# Mutating a minibinder against an AlpA family regulator

The target is an AlpA family transcriptional regulator from Rhodobacterales, possibly a single domain of it: MSQFTSSEIPEARGKNLMTVREVAGELNVGVSTIWRWAKNGDLPQPIKICGSTRWRRADIETLIAIAAA

The starting minibinder has 94 residues: SREKLKKEYRKLIEKFIKYAKEAEKYGVDASAFLKFVKSAKKIKELSFEDLANIADLMEKIVKELGKIGLKEKAKEYKKALNRFEDLIEKLFFQ

Here is the predicted structure of the unmutated complex.
Amino acid sequence: MSQFTSSEIPEARGKNLMTVREVAGELNVGVSTIWRWAKNGDLPQPIKICGSTRWRRADIETLIAIAAA
Amino acid sequence: SREKLKKEYRKLIEKFIKYAKEAEKYGVDASAFLKFVKSAKKIKELSFEDLANIADLMEKIVKELGKIGLKEKAKEYKKALNRFEDLIEKLFFQ
């Protein structure tokens, strides 16, 4: 309970779809690296919304959990 | 259109060249960026990897400016880098 409470970061938890910049921030890499990984199939499949590319937060969190294991 | 996007990224690359030379005045090593773009300017249509490499090299310059305390310069360069990265999406992930 001491590190984070859900009430103190609602915007991060409430955002189900992530932009490339948000993914890059979460993975601590550059945006061009995210594009490279997407191009190579190394990321969860993104979705297209009105011509914009987004990733489901749950998929990115699963990727992070697998890498931390 | 694709031709409009190519014109825009060429314009941003010229801006990046000016930025890299300015960063060298502050002691930031921009030699890898300047060498790469010198060759890249001769190419009519840059590949995804060419554009991604330009973005990577410019991002390193932005980070180094931040490390030496030039926050407003780093912010200015980052703004142009964000536009450039948006063009990569439009060209290759649309």
């Amino acid at each position: 309970m001491s590190q984070f409470t859900s009430s103190e970061i609602p915007e991060a938890r409430g955002k189900n779809l992530m932009t490339v910049r948000e993914v890059a921030g979460e993975l601590n890499v550059g945006v061009s690296t995210i594009w490279r990984w997407a191009k190579n199939g190394d990321l969860p499949q993104p979705i297209k919304i009105c011509g914009s590319t987004r990733w489901r937060r749950a998929d990115i969190e699963t990727l992070i959990a697998i890498a931390a294991a | 259109s694709r031709e409009k996007l190519k014109k825009e990224y060429r314009k941003l690359i010229e801006k990046f060249i000016k930025y890299a030379k300015e960063a060298e005045k502050y002691g930031v090593d921009a030699s890898a960026f300047l060498k790469f773009v010198k060759s890249a300017k001769k190419i009519k249509e840059l590949s995804f990897e060419d554009l991604a490499n330009i973005a990577d090299l410019m991002e390193k310059i932005v980070k180094e400016l931040g490390k030496i305390g030039l926050k407003e310069k780093a912010k200015e360069y980052k703004k142009a880098l964000n536009r450039f990265e948006d063009l990569i999406e439009k060209l290759f992930f649309q």

The site centres on the target's helical residues Val31, Ser32, Trp35, Arg36, Ala38 and Lys39, together with Arg21 in another helix and Lys48 and Thr53 in strands. From the binder's helix 3, Phe48 lies against Trp35, while Glu49 and Asp56 pair with Arg36. From helix 4, Asp86 pairs with Arg21 and Glu89 hydrogen-bonds to Thr53. The binder's terminal loop lays Phe93 over Trp35, Ala38 and Lys39.

All structures and outcomes here come from computation, not from an assay. Each round mutates the parent sequence, the best binder so far, and is compared with it.

## Round 1: glutamate 85 to aspartate, phenylalanine 93 to leucine

This pair is predicted to weaken binding. In helix 4, Asp85 only grazes the target's Val31, where glutamate rested firmly, and Leu93 keeps Trp35 and Lys39 but loses Ala38. Both side chains are smaller, and either could be responsible.

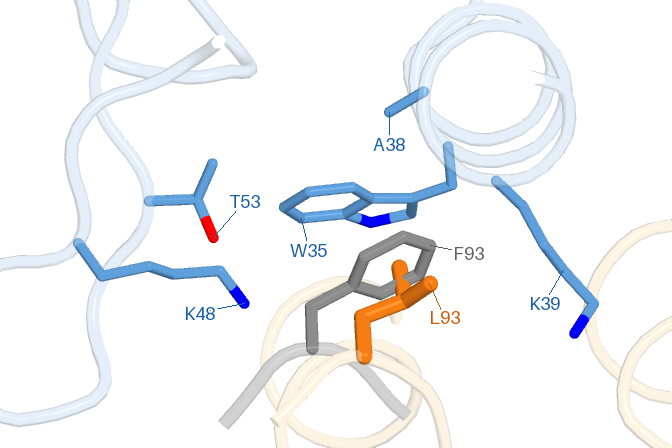
Phenylalanine 93 to leucine near the target's Trp35, Ala38 and Lys39, with the old side chain gray, the new one orange and target residues blue. The close-ups each come from a single predicted structure, whose polar contacts are dashed; the discussion ignores those that don't recur across predictions.

## Round 2: glutamine 94 to glutamate

An acid at the binder's last position is predicted to weaken binding. Like the glutamine, it brushes the target's Lys48, and it now skims Gly51, but no salt bridge forms. The binder's Ile88 leaves Trp35, though these contacts offer no clear explanation.

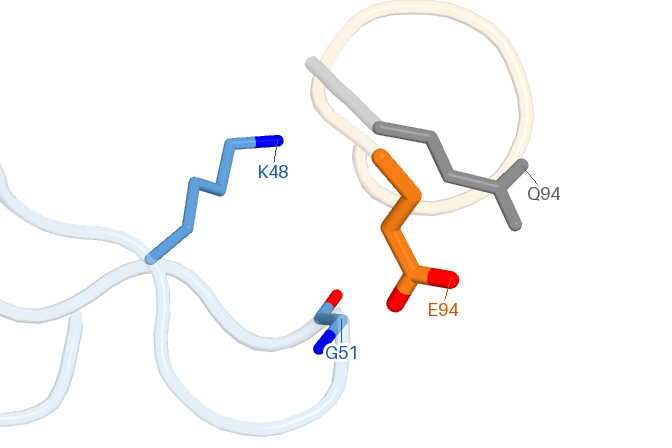
Glutamine 94 to glutamate beside the target's Lys48 and Gly51.

## Round 3: phenylalanine 48 to leucine, aspartate 56 to isoleucine

Predicted binding falls sharply, and the binder cannot be placed reliably. The mutations remove both the ring that covered the target's Trp35, Arg36 and Lys39 and the carboxylate that held Ser32 and Arg36. Their costs cannot be separated.

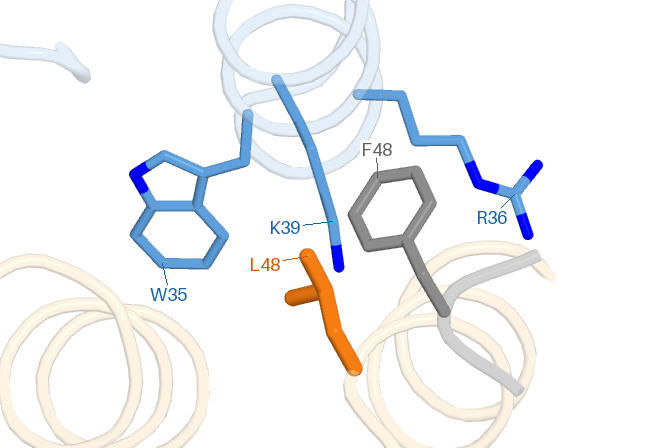
Phenylalanine 48 to leucine by the target's Trp35, Arg36 and Lys39.

## Round 4: glutamate 49 to glutamine

This conservative mutation is predicted to weaken binding greatly, leaving the docking uncertain. Glutamine keeps the shape of glutamate without its charge, which suggests that the salt bridge to the target's Arg36 matters.

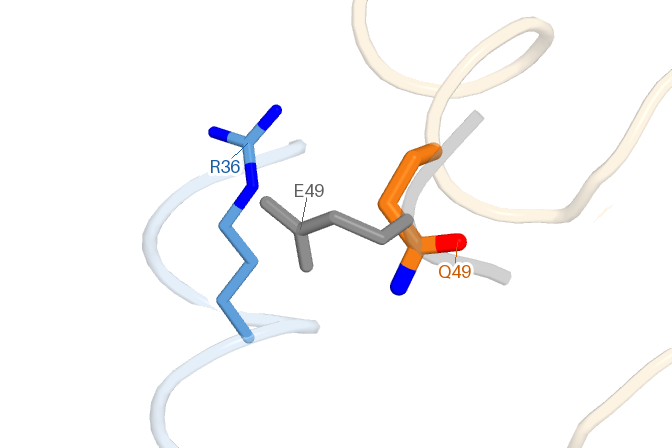
Glutamate 49 to glutamine next to the target's Arg36.

## Round 5: glutamate 89 to aspartate

Shortening this acid is predicted to strengthen binding greatly. Asp89 keeps the contact with the target's Trp35 and the hydrogen bonds to Thr53's backbone and side chain, and now also nestles against Thr53. The binder's Ala52 backbone gains a hydrogen bond to Ser32 and its Gln94 settles on Gly51, while Asn82 gives up its hydrogen bonds to Arg21.

The shorter, less flexible side chain probably allows a closer fit. This variant becomes the parent sequence.

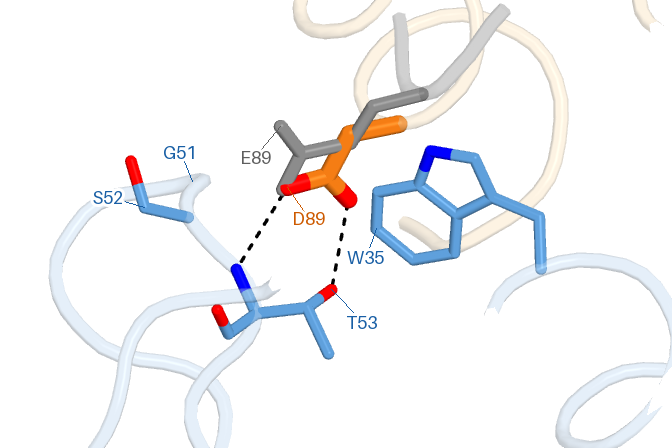
Glutamate 89 to aspartate near the target's Trp35 and Thr53.

## Round 6: phenylalanine 48 to proline, aspartate 56 to asparagine

Together these are predicted to weaken binding severely, and no dependable complex emerges. Proline removes the ring from the target's Trp35 and may distort helix 3, while asparagine cannot keep the salt bridge to Arg36. Either could be enough.

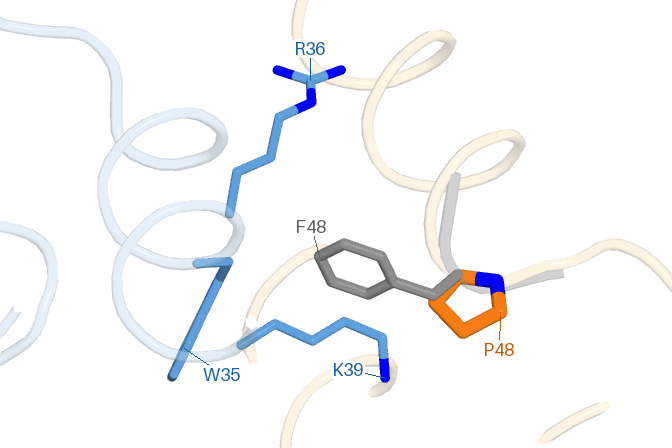
Phenylalanine 48 to proline, overlaid on the parent's pose, with the target's Trp35, Arg36 and Lys39.

## Round 7: asparagine 53 to glutamate

A large predicted loss of binding follows. Asn53, in the binder's helix 3, hydrogen-bonded to the target's Arg36, whereas glutamate finds no lasting partner. The binder's Asp56 also loses its salt bridge to that arginine. Another long acid may crowd the arrangement already there.

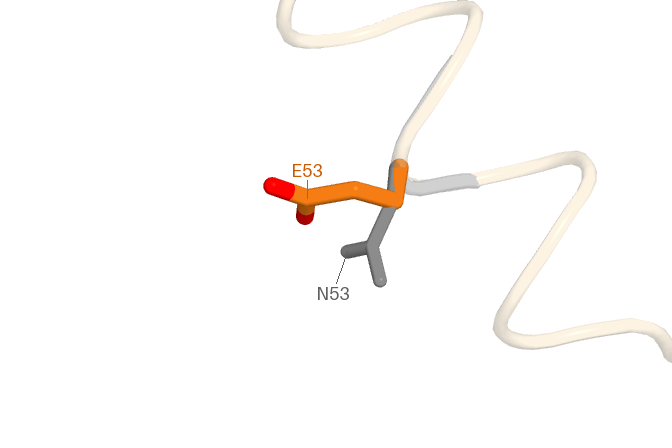
Asparagine 53 to glutamate, with the old binder overlaid on the new pose and no target residue near enough to draw.

## Round 8: glutamate 49 to isoleucine

Isoleucine here is predicted to weaken binding markedly. It makes no persistent contact with the target, the binder shifts, and its Phe48 and Asn53 also let go of Arg36. As in round 4, the charge seems to help anchor helix 3.

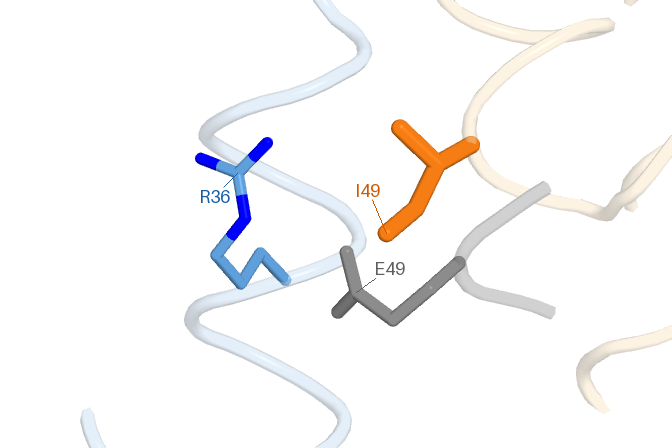
Glutamate 49 to isoleucine with the target's Arg36.

## Round 9: phenylalanine 48 to tyrosine, asparagine 82 to aspartate

Binding is predicted to be much weaker. Tyr48 still meets the target's Trp35 and Lys39 but not Arg36, and Asp82 loses the asparagine's contact with Arg21 despite its complementary charge. The binder moves, and its Asp56 trades Arg36 for Arg21. Either mutation might drive the shift.

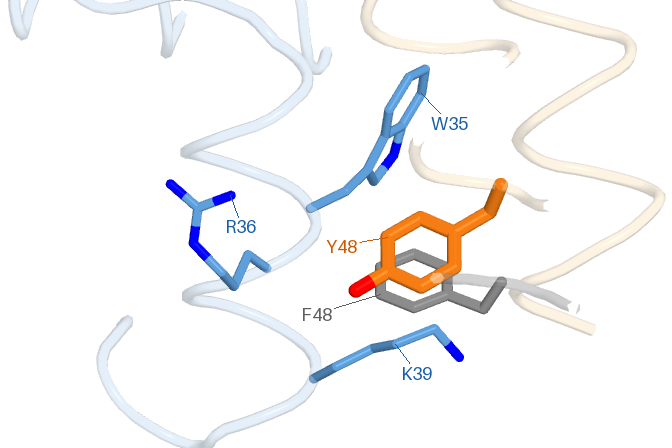
Phenylalanine 48 to tyrosine against the target's Trp35, Arg36 and Lys39.

## Round 10: glutamate 85 to lysine

Reversing this charge is predicted to weaken binding drastically, with no trustworthy placement of the binder. Glutamate rested on the target's Val31. Lysine may be repelled by the nearby Arg21.

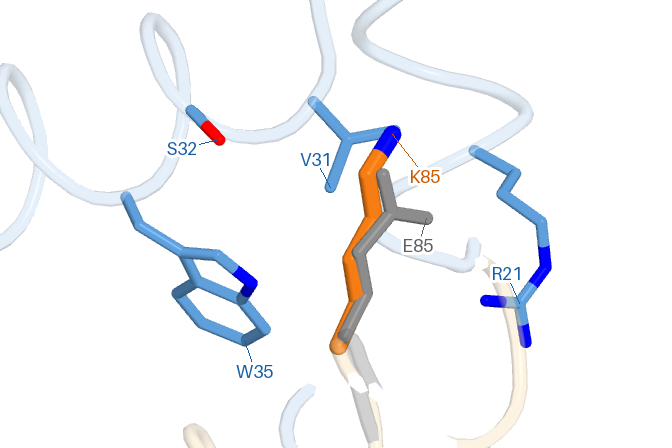
Glutamate 85 to lysine, overlaid on the parent's pose, near the target's Arg21 and Val31.

## Round 11: aspartate 89 to glutamate, phenylalanine 93 to leucine

The pair brings a steep drop in predicted binding, and the binder's position becomes uncertain. It undoes round 5's fit against the target's Thr53 and removes the ring over Trp35, Ala38 and Lys39. Both plausibly contribute.

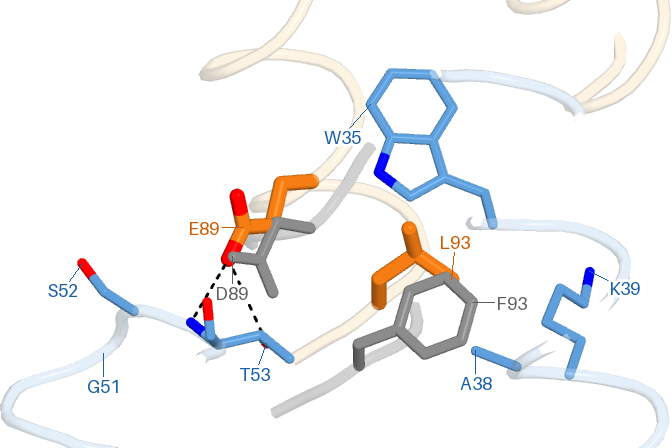
Aspartate 89 to glutamate and phenylalanine 93 to leucine, with the target's Trp35, Ala38, Lys39 and Thr53.

## Round 12: phenylalanine 93 to valine

On its own, this mutation is predicted to weaken binding substantially. Valine has no stable hold on the target. The binder slides so that its Phe92 takes over Trp35 and Ala38, and its Glu49 loses the salt bridge to Arg36. This patch apparently favors an aromatic ring, even one supplied by a neighbour.

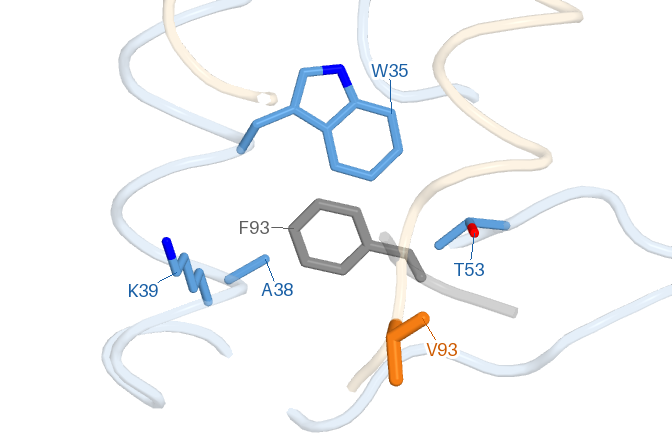
Phenylalanine 93 to valine by the target's Trp35, Ala38 and Lys39.

## Round 13: alanine 52 to leucine, glutamate 85 to tyrosine

These larger side chains are predicted to strengthen binding. In helix 3, alanine offered a backbone hydrogen bond to the target's Ser32, while leucine fits against Ser32, Trp35 and Arg36. Tyr85 keeps Val31 and extends to Ser32, although the binder's Ile88 comes off Trp35.

Burying more surface is the likely benefit, but neither mutation can take the credit alone. Both pass into the parent sequence.

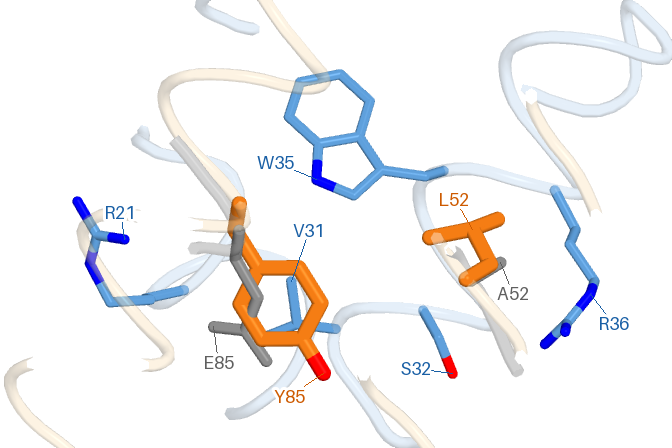
Alanine 52 to leucine and glutamate 85 to tyrosine around the target's Val31, Ser32, Trp35 and Arg36.

## Round 14: aspartate 89 to tryptophan, phenylalanine 93 to tryptophan

The two indoles are predicted to weaken binding considerably. Trp93 keeps the phenylalanine's contacts and adds a hydrogen bond to the target's Gln45. Trp89 lies on Trp35 and Pro46 but forfeits the hydrogen bonds to Thr53, and the contacts around Arg21 rearrange. Losing Thr53 is a plausible cause, though not an isolated one.

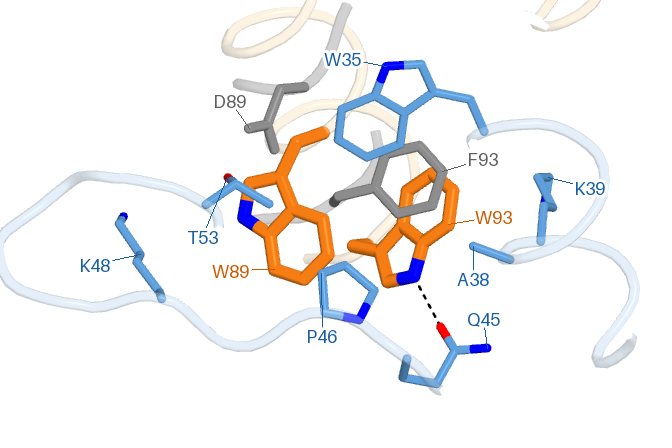
Aspartate 89 and phenylalanine 93 to tryptophan near the target's Trp35, Gln45, Pro46 and Thr53.

## Round 15: tyrosine 85 to valine

With valine, predicted binding is far weaker. It touches the target's Val31 and Trp35 but loses Ser32, and the binder's Phe48 and Asn53 slip off Arg36. Hydrophobicity alone seems insufficient, so the tyrosine's reach may matter.

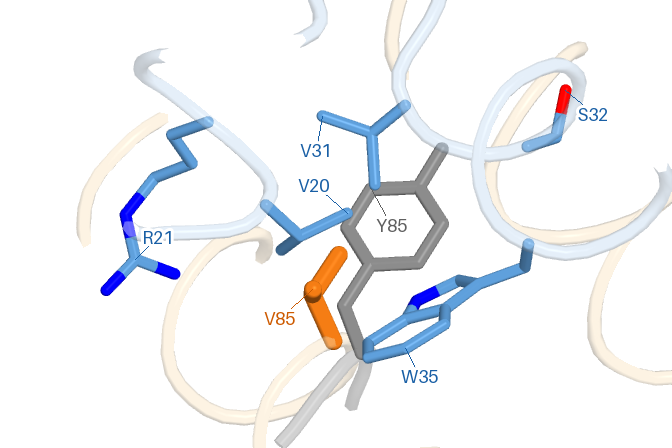
Tyrosine 85 to valine beside the target's Val31, Ser32 and Trp35.

## Round 16: leucine 52 to histidine

Histidine is predicted to weaken binding heavily, and the complex cannot be modelled with confidence. Its rigid, polar ring probably suits the space between the target's Ser32, Trp35 and Arg36 less well than leucine does.

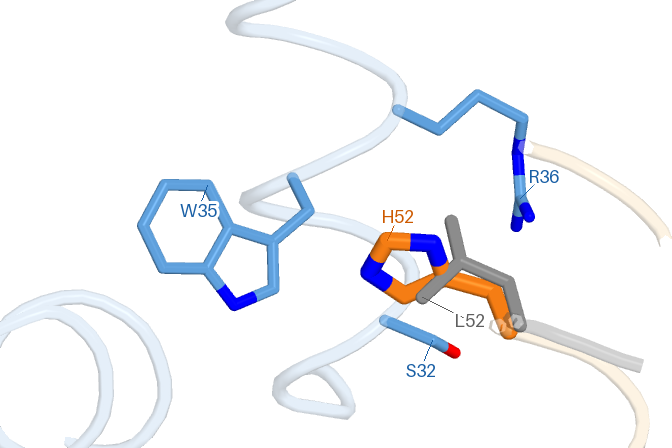
Leucine 52 to histidine among the target's Ser32, Trp35 and Arg36.

## Round 17: glutamate 49 to tryptophan, asparagine 53 to tryptophan

Predicted binding declines greatly. Trp49 leans on the target's Arg36 and Lys39, while Trp53 hardly reaches Arg36. Aromatic contact apparently does not repay the lost salt bridge and hydrogen bond.

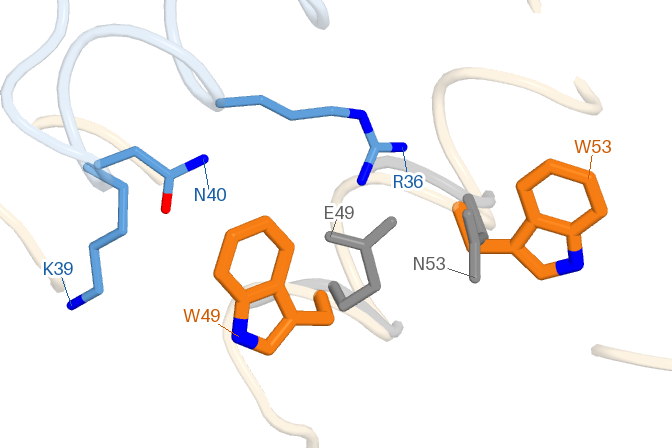
Glutamate 49 and asparagine 53 to tryptophan near the target's Arg36 and Lys39.

## Round 18: leucine 52 to lysine

Lysine is predicted to weaken binding profoundly, giving no reliable docking. It would put a positive charge beside the target's Arg36, where leucine offered a nonpolar surface, so repulsion and the cost of burying a charge are likely reasons.

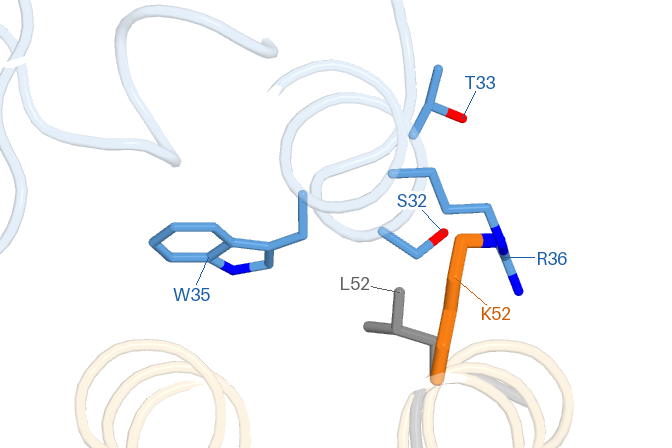
Leucine 52 to lysine, overlaid on the parent's pose, with the target's Ser32, Trp35 and Arg36.

## The final design

The best design comes from round 13 and carries alanine 52 to leucine, glutamate 85 to tyrosine and glutamate 89 to aspartate. Its interface is modelled confidently, and it is predicted to bind much more strongly than the start.

Its sequence is: SREKLKKEYRKLIEKFIKYAKEAEKYGVDASAFLKFVKSAKKIKELSFEDLLNIADLMEKIVKELGKIGLKEKAKEYKKALNRFYDLIDKLFFQ

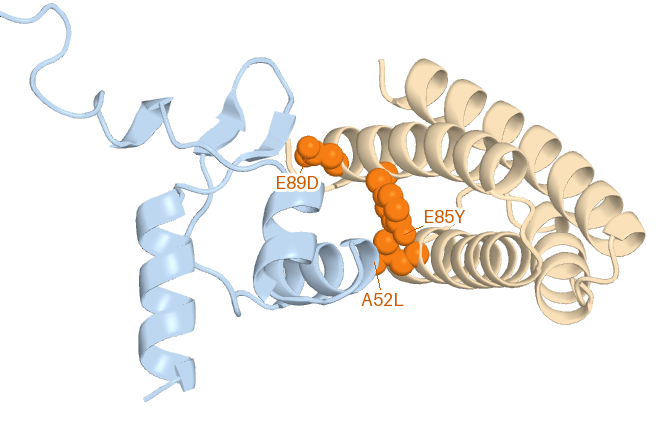
The final complex, with the target pale blue, the binder pale orange and the side chains that differ from the start as orange spheres.

## What this target wants

The predictions favor nonpolar cover for the target's Trp35, supplied by the binder's Phe48, Leu52 and Phe93, with Tyr85 spanning the neighbouring Val31 and Ser32. Position 48 was only ever changed alongside another, so the case for phenylalanine there is less direct.

Around that core they favor well-placed polar groups. The binder's Glu49, Asn53 and Asp56 hold the target's Arg36, and its Asp86, never varied, pairs with Arg21. At the target's Thr53, the short Asp89 is preferred to glutamate, and the binder's Gln94 adds hydrogen bonds to Lys48, Gly51 and Thr53.

They disfavor lysine at binder positions 52 and 85, histidine at 52, valine at 85 or 93, and loss of the charge at 49. Although the site is basic, extra acids at 53 or 94 are also predicted to weaken binding, so an acid seems useful only where it fits its partner.